Side-chain requirements of a minibinder against a DUF302 domain-containing protein

The surface that the binder covers is centred on the C-terminal helix of the target, a DUF302 domain-containing protein from Alphaproteobacteria. Along this helix, alanine, valine and leucine form a nonpolar strip bordered by charged side chains. The starting design, a 72-residue minibinder, lays its second and third helices against the strip, while parts of its first and second helices meet the target's N-terminal stretch.

Target sequence: MKKALAFCAAMMATATAASAQHAITFPFDGSFEDATFAVENAIINRGLVIDYTSHVGEMLNRTAEDVGAGDAEPIFDNADIYLFCSAAMSRRVMEADPMNIVHCPYSIFVMEMDGQVLLGHRDYPDGPMQEVEAVLDAIILEARGQ

Starting binder sequence: SDEEFLKELREISEEILEKAKKELSKGEFYRVFREVLAEYSEFVEYFKKRGQEEVAKELVKQANELFDEFIQ

Predicted complex (target, then binder):
């Protein structure tokens, strides 16, 4: 009992989401395929519709020769980006400030590089967009727990 | 026990969130909520790495229930 409370307090002091220039990332313990499956399911399980999936890693690798980078090492081993919206949430944030249109659509990326799989999203400003970011964090939490 | 840990974590998290919802603006409250989720995320990773998948699943379930209670 006392050890569990001390453990929780210590864990809360060491909570880490990596933040690097407009992105918040979380490690995923599993394959890239497992991660994309988990993220897609977590989005769908919340009743959200994935509007588009960008296969950015495949695109970069496929086009490398065309842009003169045929001999370069791949930037990513794999990378996908899921784009989605929420009618109710988007209405709330844009009613608060119409310029929040700049933050739409919402997205979560999955990337694999250097033997590591990361999930992540954009770092949004303080204020109304924190509701959106809470949803993104919850999706990633669910995906990481699968 | 894992059951006691899960119960205590839930109780502490609810206490933090109830106080934050009462005292803070909506935007500040969502930030606190995200901090609670970050702690759950660290615990999920911890228990998964130890092979305790059932505890990790219960942590996800708790986090989703907290989301439904406080955000929805």
């Amino acid at each position: 009992m006392k050890k569990a409370l001390a453990f929780c307090a210590a864990m809360m002091a060491t909570a880490t989401a990596a933040s690097a220039q407009h992105a918040i990332t979380f490690p995923f313990d599993g394959s890239f395929e497992d991660a994309t499956f988990a993220v897609e399911n977590a989005i769908i399980n919340r009743g959200l519709v994935i509007d588009y999936t960008s296969h950015v890693g495949e695109m970069l690798n496929r086009t490398a020769e065309d842009v003169g980078a045929g001999d370069a090492e791949p930037i990513f081993d794999n990378a996908d980006i899921y784009l989605f919206c929420s009618a109710a949430m988007s209405r709330r944030v844009m009613e608060a400030d119409p310029m929040n249109i700049v933050h739409c659509p919402y997205s979560i990326f999955v990337m694999e590089m250097d033997g590591q799989v990361l999930l992540g999203h954009r770092d949004y400003p303080d204020g109304p967009m924190q509701e959106v970011e809470a949803v993104l964090d919850a999706i990633i939490l669910e995906a990481r727990g699968q | 026990s894992d059951e006691e840990f899960l119960k205590e974590l839930r109780e502490i998290s609810e206490e933090i969130l109830e106080k934050a919802k009462k005292e803070l603006s909506k935007g500040e409250f969502y930030r606190v909520f995200r901090e609670v989720l970050a702690e759950y995320s660290e615990f999920v990773e911890y228990f998964k790495k130890r092979g305790q998948e059932e505890v990790a699943k219960e942590l996800v379930k708790q986090a989703n229930e907290l989301f439904d209670e406080f955000i929805q």

All structures and outcomes here are computed predictions, with no affinity measurement behind them. Each step mutates the reference, meaning the best design so far, and is compared with it. Mutations always refer to the binder.

1. The N64M variant probably binds the target better than the starting design. N64, on the third helix, forms a hydrogen bond with target R46. Methionine gives this up and lies against target A138, L141 and E142, while binder K48 shifts its backbone hydrogen bond from target Q146 to R144. A flexible nonpolar chain seems to suit the edge of the strip better than a short amide. The variant becomes the reference.

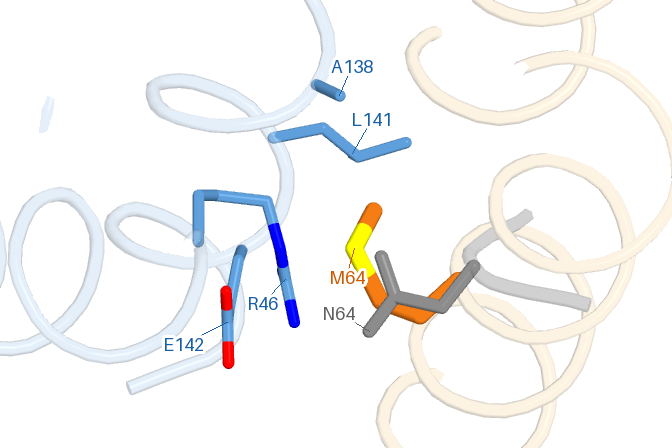
N64M beside target R46, A138, L141 and E142, with the old side chain in gray, the new one in orange and target residues in blue. These views use one predicted model apiece and draw its polar contacts as dashes; a bond that most other predictions lack is treated as absent in the text.

2. Assessed together, F5V+E42P give predicted binding much like that of the reference. F5, on the first helix, rests on target A4, and E42, on the second, rests on target M11. Neither replacement keeps a steady contact. Since even a proline within the helix is tolerated, these contacts with the target's N-terminal stretch appear to contribute little. The reference is unchanged.

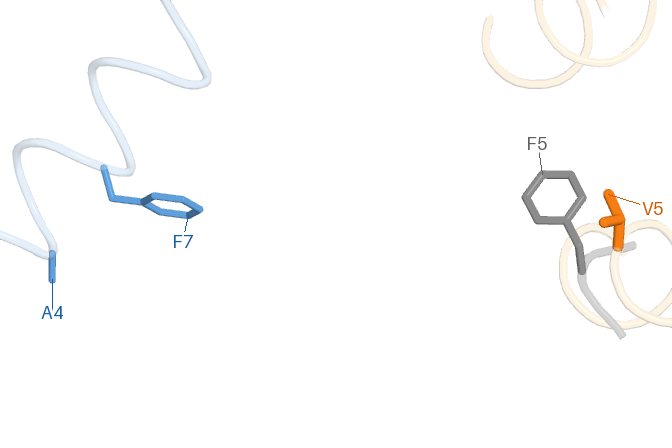
F5V with target A4 and F7.

3. With L37E, the predicted affinity for the target falls steeply. L37 sits in the middle of the second helix against target D137 and A138, and the variant cannot be placed on the target with confidence. Glutamate would bring a charge onto the nonpolar strip, next to the like charge of target D137, which plausibly accounts for the loss. Leucine stays.

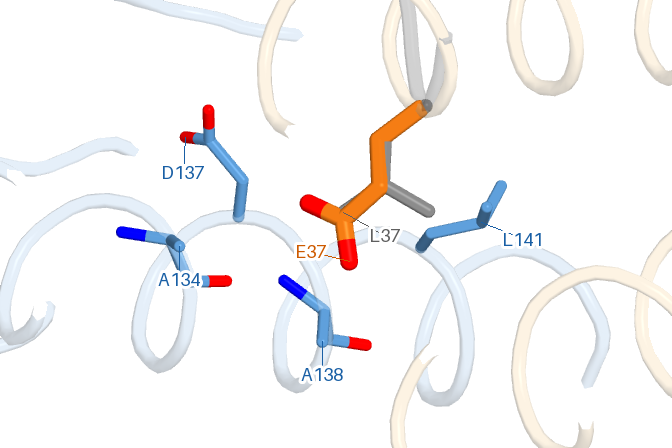
L37E overlaid on the reference pose, with target A134, D137, A138 and L141.

4. The binder bearing S41D+F67L is expected to hold the target better than the reference. On the second helix, the hydrogen bond from S41 to target R144 becomes a salt bridge, and the aspartate also touches target L141. On the third, F67 spans target R46, V135 and A138, whereas the smaller leucine keeps only A138. Binder L37 and V60 gain contact with target L141 as M64 loses it. Charge pairing or a closer fit could each be responsible, and the step does not separate them. Both mutations are carried forward.

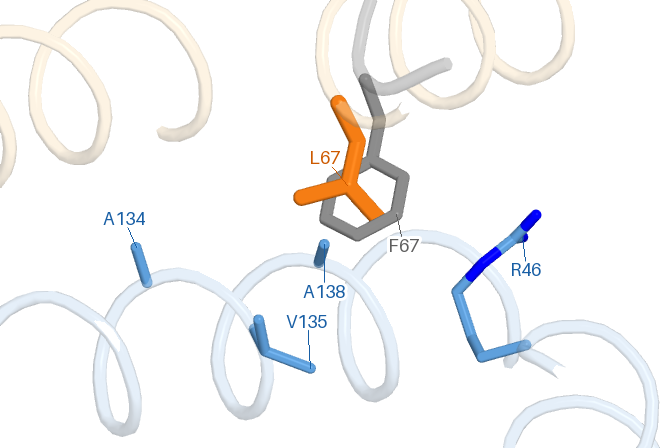
F67L with target R46, A134, V135 and A138.

5. In terms of binding, R34Y presumably makes the binder far inferior to the reference. R34, on the second helix, donates a hydrogen bond to target Q130, lies across E133 and A134, and forms salt bridges with E133 and D137. The tyrosine variant has no reliable bound arrangement. A neutral, rigid ring cannot bridge the carboxylates, so the charge and reach of arginine are probably what this patch needs. R34 is retained.

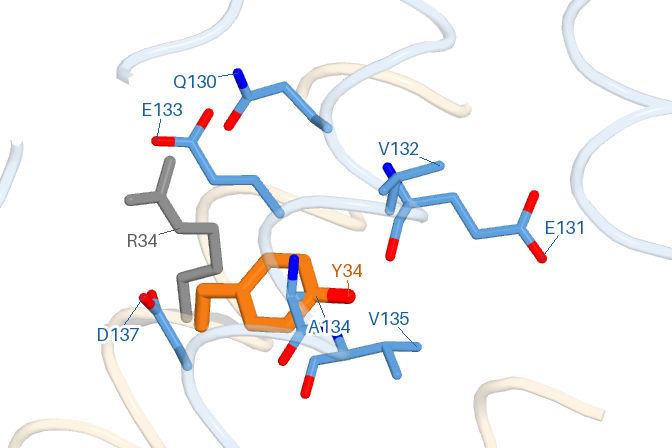
R34Y overlaid on the reference pose, with target Q130, E133, A134 and D137 among the residues drawn.

6. The V44N variant probably binds the target much worse. V44, on the second helix, only grazes target G145, yet with asparagine the complex is no longer modelled with confidence. So slight a contact does not explain the result. Valine may instead support the binder's own helical packing, which a polar amide would do poorly. The mutation is dropped.

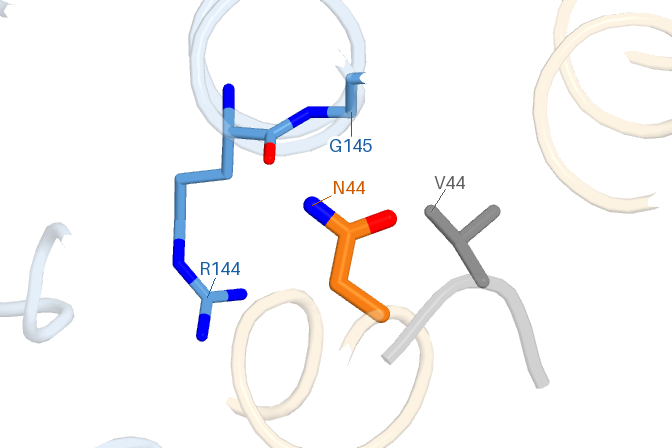
V44N overlaid on the reference pose, with target R144 and G145.

7. When D41E+I71P are assessed, the binder falls far short of the reference in predicted binding. E41 keeps the salt bridge to target R144 and extends to target F26, but binder L37 and V60 lose contact with target L141. I71, in the binder's C-terminal tail, brushes target E131 and V135, and proline makes no steady contact. The longer acid may disturb the fit around target L141, or proline may distort the end of the third helix. Neither is kept.

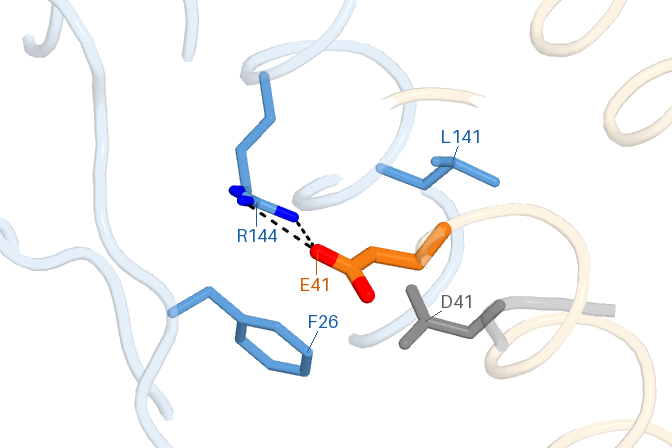
D41E with target F26, L141 and R144.

8. With R31K+F33L, the modelled affinity rises. Both positions lie early in the second helix. Lysine preserves the salt bridge to target D126 and the contact with Q130, while leucine settles against target A134, which F33 only skims. Binder L37 loses its contact with target D137. A better fit over the small alanine is a reasonable explanation, although neither mutation is tested alone. The pair enters the reference.

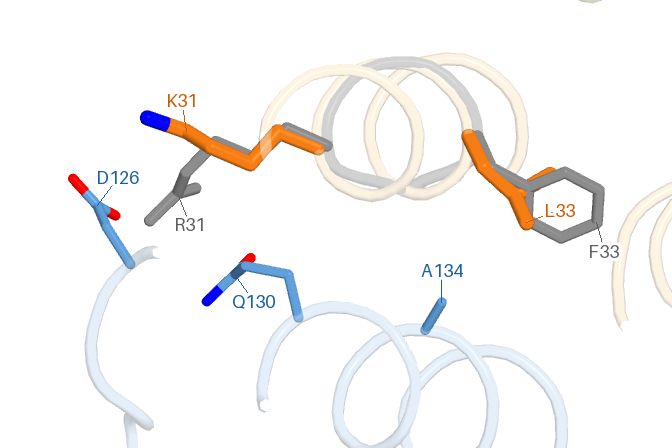
R31K+F33L with target D126, Q130 and A134.

9. The binder bearing E45Q is predicted to adhere to the target better than the reference. E45, late in the second helix, forms a salt bridge with target R144. Glutamine still lies against that residue but now forms a hydrogen bond with its backbone, and binder K48 gives up its own bond there. Because binder D41 already pairs with the arginine, an amide that can donate to a carbonyl near the end of the target helix may be worth more than another acid. E45Q is carried forward.

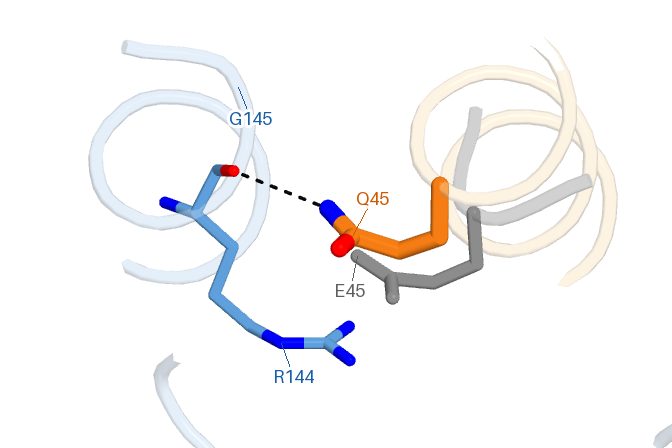
E45Q with target R144 and G145.

10. K31D+E39G presumably make the binder inferior to the reference in binding. Aspartate at 31 loses the salt bridge to target D126 and keeps only a faint contact with Q130. At 39, also on the second helix, a marginal contact with target M12 gives way to an equally marginal one with M11. Reversing the charge opposite target D126 is the likelier cause, though glycine may also loosen the helix. The reference stands.

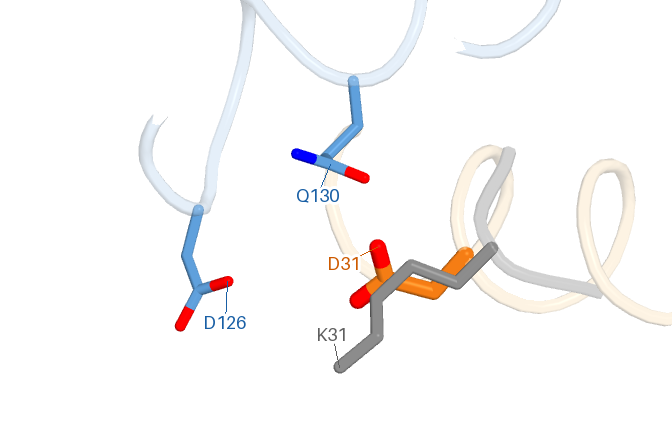
K31D with target D126 and Q130.

11. The E35G+E39V variant probably binds about as well as the reference. Position 35, on the second helix, has no lasting contact with the target as either residue, and valine at 39 loses the light touch of glutamate on target M12. Neither acid appears important to the interface. The mutations are not adopted.

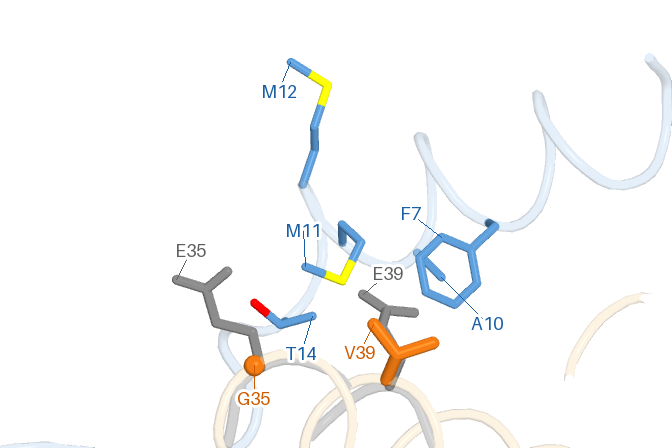
E35G+E39V with target F7, A10, M11, M12 and T14.

12. Assessed as a pair, L9R+V44R leave the binder well below the reference, with a large predicted loss of binding. Position 9, on the first helix, stays clear of the target. V44 lightly touches target L141 and G145, whereas R44 bonds to the backbone of target R144 and brings like charges close together. Binder Q45 loses its hold on that arginine, and K48 leaves target G145. Repulsion and displacement may both contribute, and either mutation could disturb the binder's core. As in step 6, a polar residue at 44 accompanies a large loss. Both mutations are discarded.

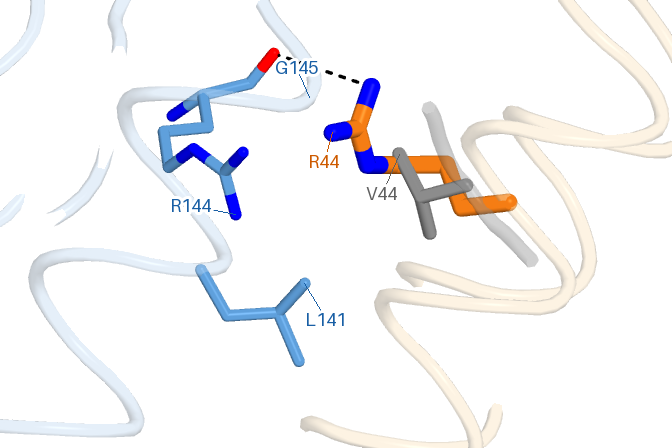
V44R with target L141, R144 and G145.

13. With E35G+F43Y, the predicted affinity stays about where it was. Position 35 again makes no contact. F43, on the second helix, only brushes target F7, and tyrosine does not maintain even that. The added hydroxyl seems to find no partner on the target and to cost little. The reference is unchanged.

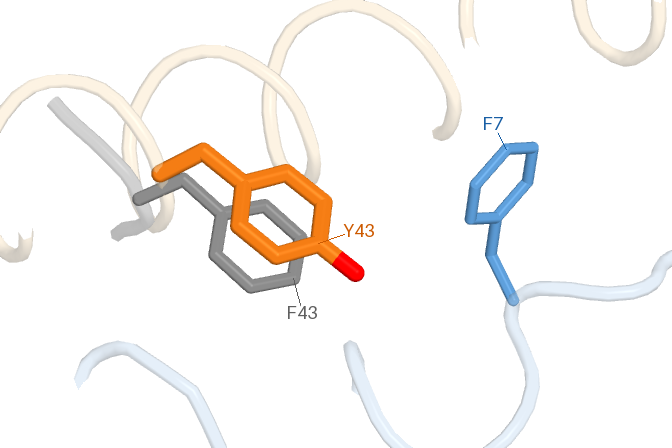
F43Y with target F7.

14. The binder bearing R10F is expected to hold the target about as well as the reference. Neither arginine nor phenylalanine at this first-helix position engages the target, which probably explains why so large a chemical change matters so little. Elsewhere, binder I71 gains a contact with target V135, without evident benefit. R10 remains.

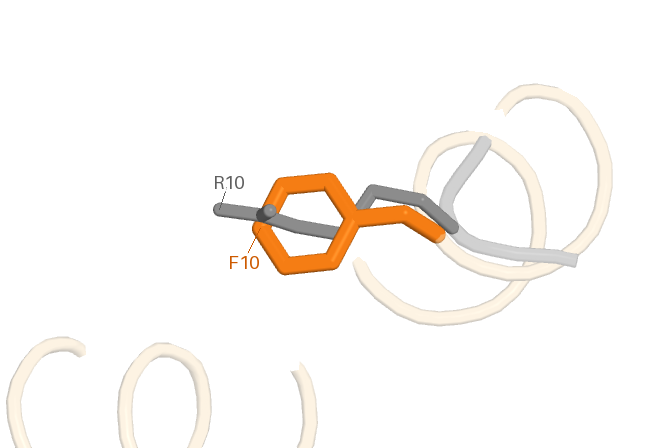
R10F, with no target residue near enough to be drawn.

15. In binding terms, E39V+I71V presumably leave the binder on a par with the reference. V39 rests on target M11 in place of the faint contact of glutamate with M12, and V71 meets target E131 as isoleucine does. The tail evidently tolerates a slightly smaller branched residue, and a nonpolar contact with the target's N-terminal stretch appears to add nothing. Neither mutation is kept.

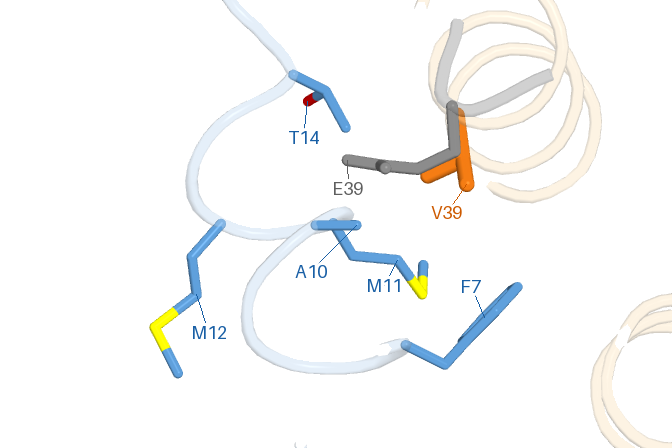
E39V with target F7, A10, M11, M12 and T14.

16. The E35G variant probably binds the target about equally well. Neither residue makes a steady contact with the target. Taken alone, the mutation agrees with steps 11 and 13, making it unlikely that a strong effect at 35 is masked there by its partners. The reference keeps E35.

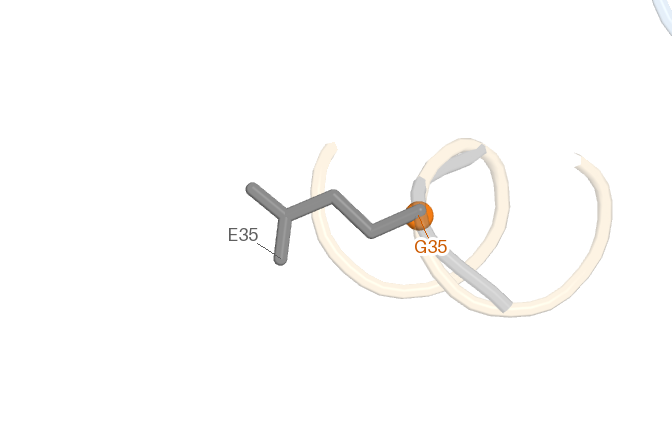
E35G, with no target residue within drawing range.

17. On assessment, L9I+L37E put the binder far behind the reference in predicted binding. L9 has no steady target contact, while L37 now lies against target L141, and no dependable complex emerges for the variant. L37E alone has the same effect in step 3, so a charge on the nonpolar strip is a sufficient explanation, and the effect of L9I remains unknown. Both are rejected.

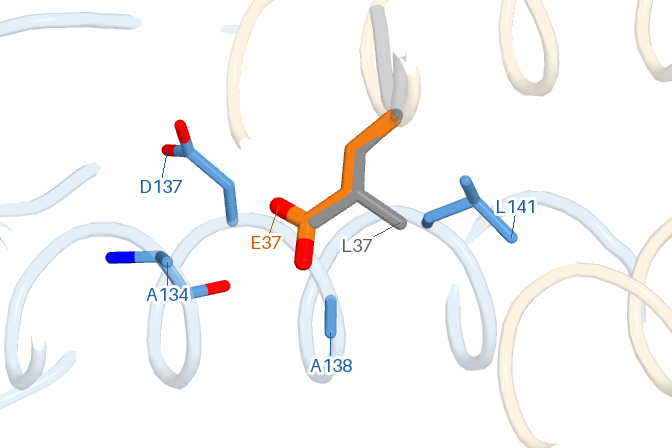
L37E overlaid on the reference pose, with target A134, D137, A138 and L141.

18. With D41E, the computed affinity falls. Glutamate retains the salt bridge to target R144 and the contact with L141, and adds nonpolar contact with target F26 and R144. These contacts do not explain the decline, though the longer chain may fit less comfortably or lose more freedom on binding. The larger loss in step 7 hints that I71P also contributes there, although the references differ. D41 stays.

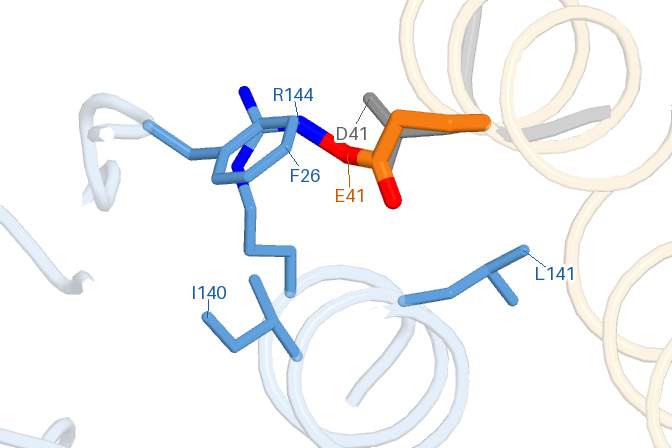
D41E with target F26, I140, L141 and R144.

The best design is the one reached in step 9, which carries R31K+F33L+S41D+E45Q+N64M+F67L. It is predicted to bind far better than the starting design, and its interface is modelled with confidence.

Final binder sequence: SDEEFLKELREISEEILEKAKKELSKGEFYKVLREVLAEYDEFVQYFKKRGQEEVAKELVKQAMELLDEFIQ

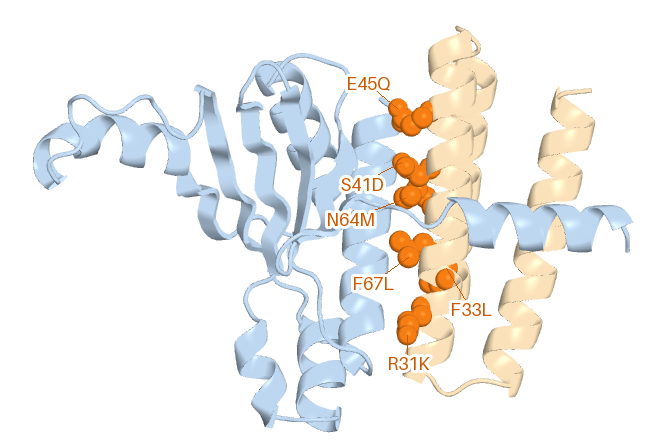
The final complex, with the target in pale blue, the binder in pale orange and the side chains that differ from the start as orange spheres.

The predictions favor a binder that covers the target's C-terminal helix with aliphatic side chains. Binder L37, V60 and A63 gather around target L141, L33 covers target A134, M64 lies over target A138 and E142, and L67 meets target V135 and A138. Among these, the evidence is most direct for leucine at 37 and methionine at 64, since L33 and L67 each arrive with another mutation.

Around this strip, the predictions favor matched polar groups. Arginine at binder position 34 engages target Q130, E133 and D137, and a positive residue at 31 faces target D126. Target R144 is best met by a short aspartate at 41 and a glutamine at 45 that bonds to its backbone. Binder Y30 against target Q130 and E131, K48 at the target's C terminus, and D68 paired with target R46 complete the rim, although none is mutated here.

The changes to avoid, on these predictions, are an acid at binder position 37, an aromatic replacement for R34, a polar or charged residue at 44 and a longer acid at 41. An acid at 31 and proline at 71 are also suspect, though neither is tested alone. The substitutions tried at binder positions 5, 10, 35, 42 and 43, like valine at 39 or 71, make little predicted difference, and the target's N-terminal stretch appears to offer little to build on.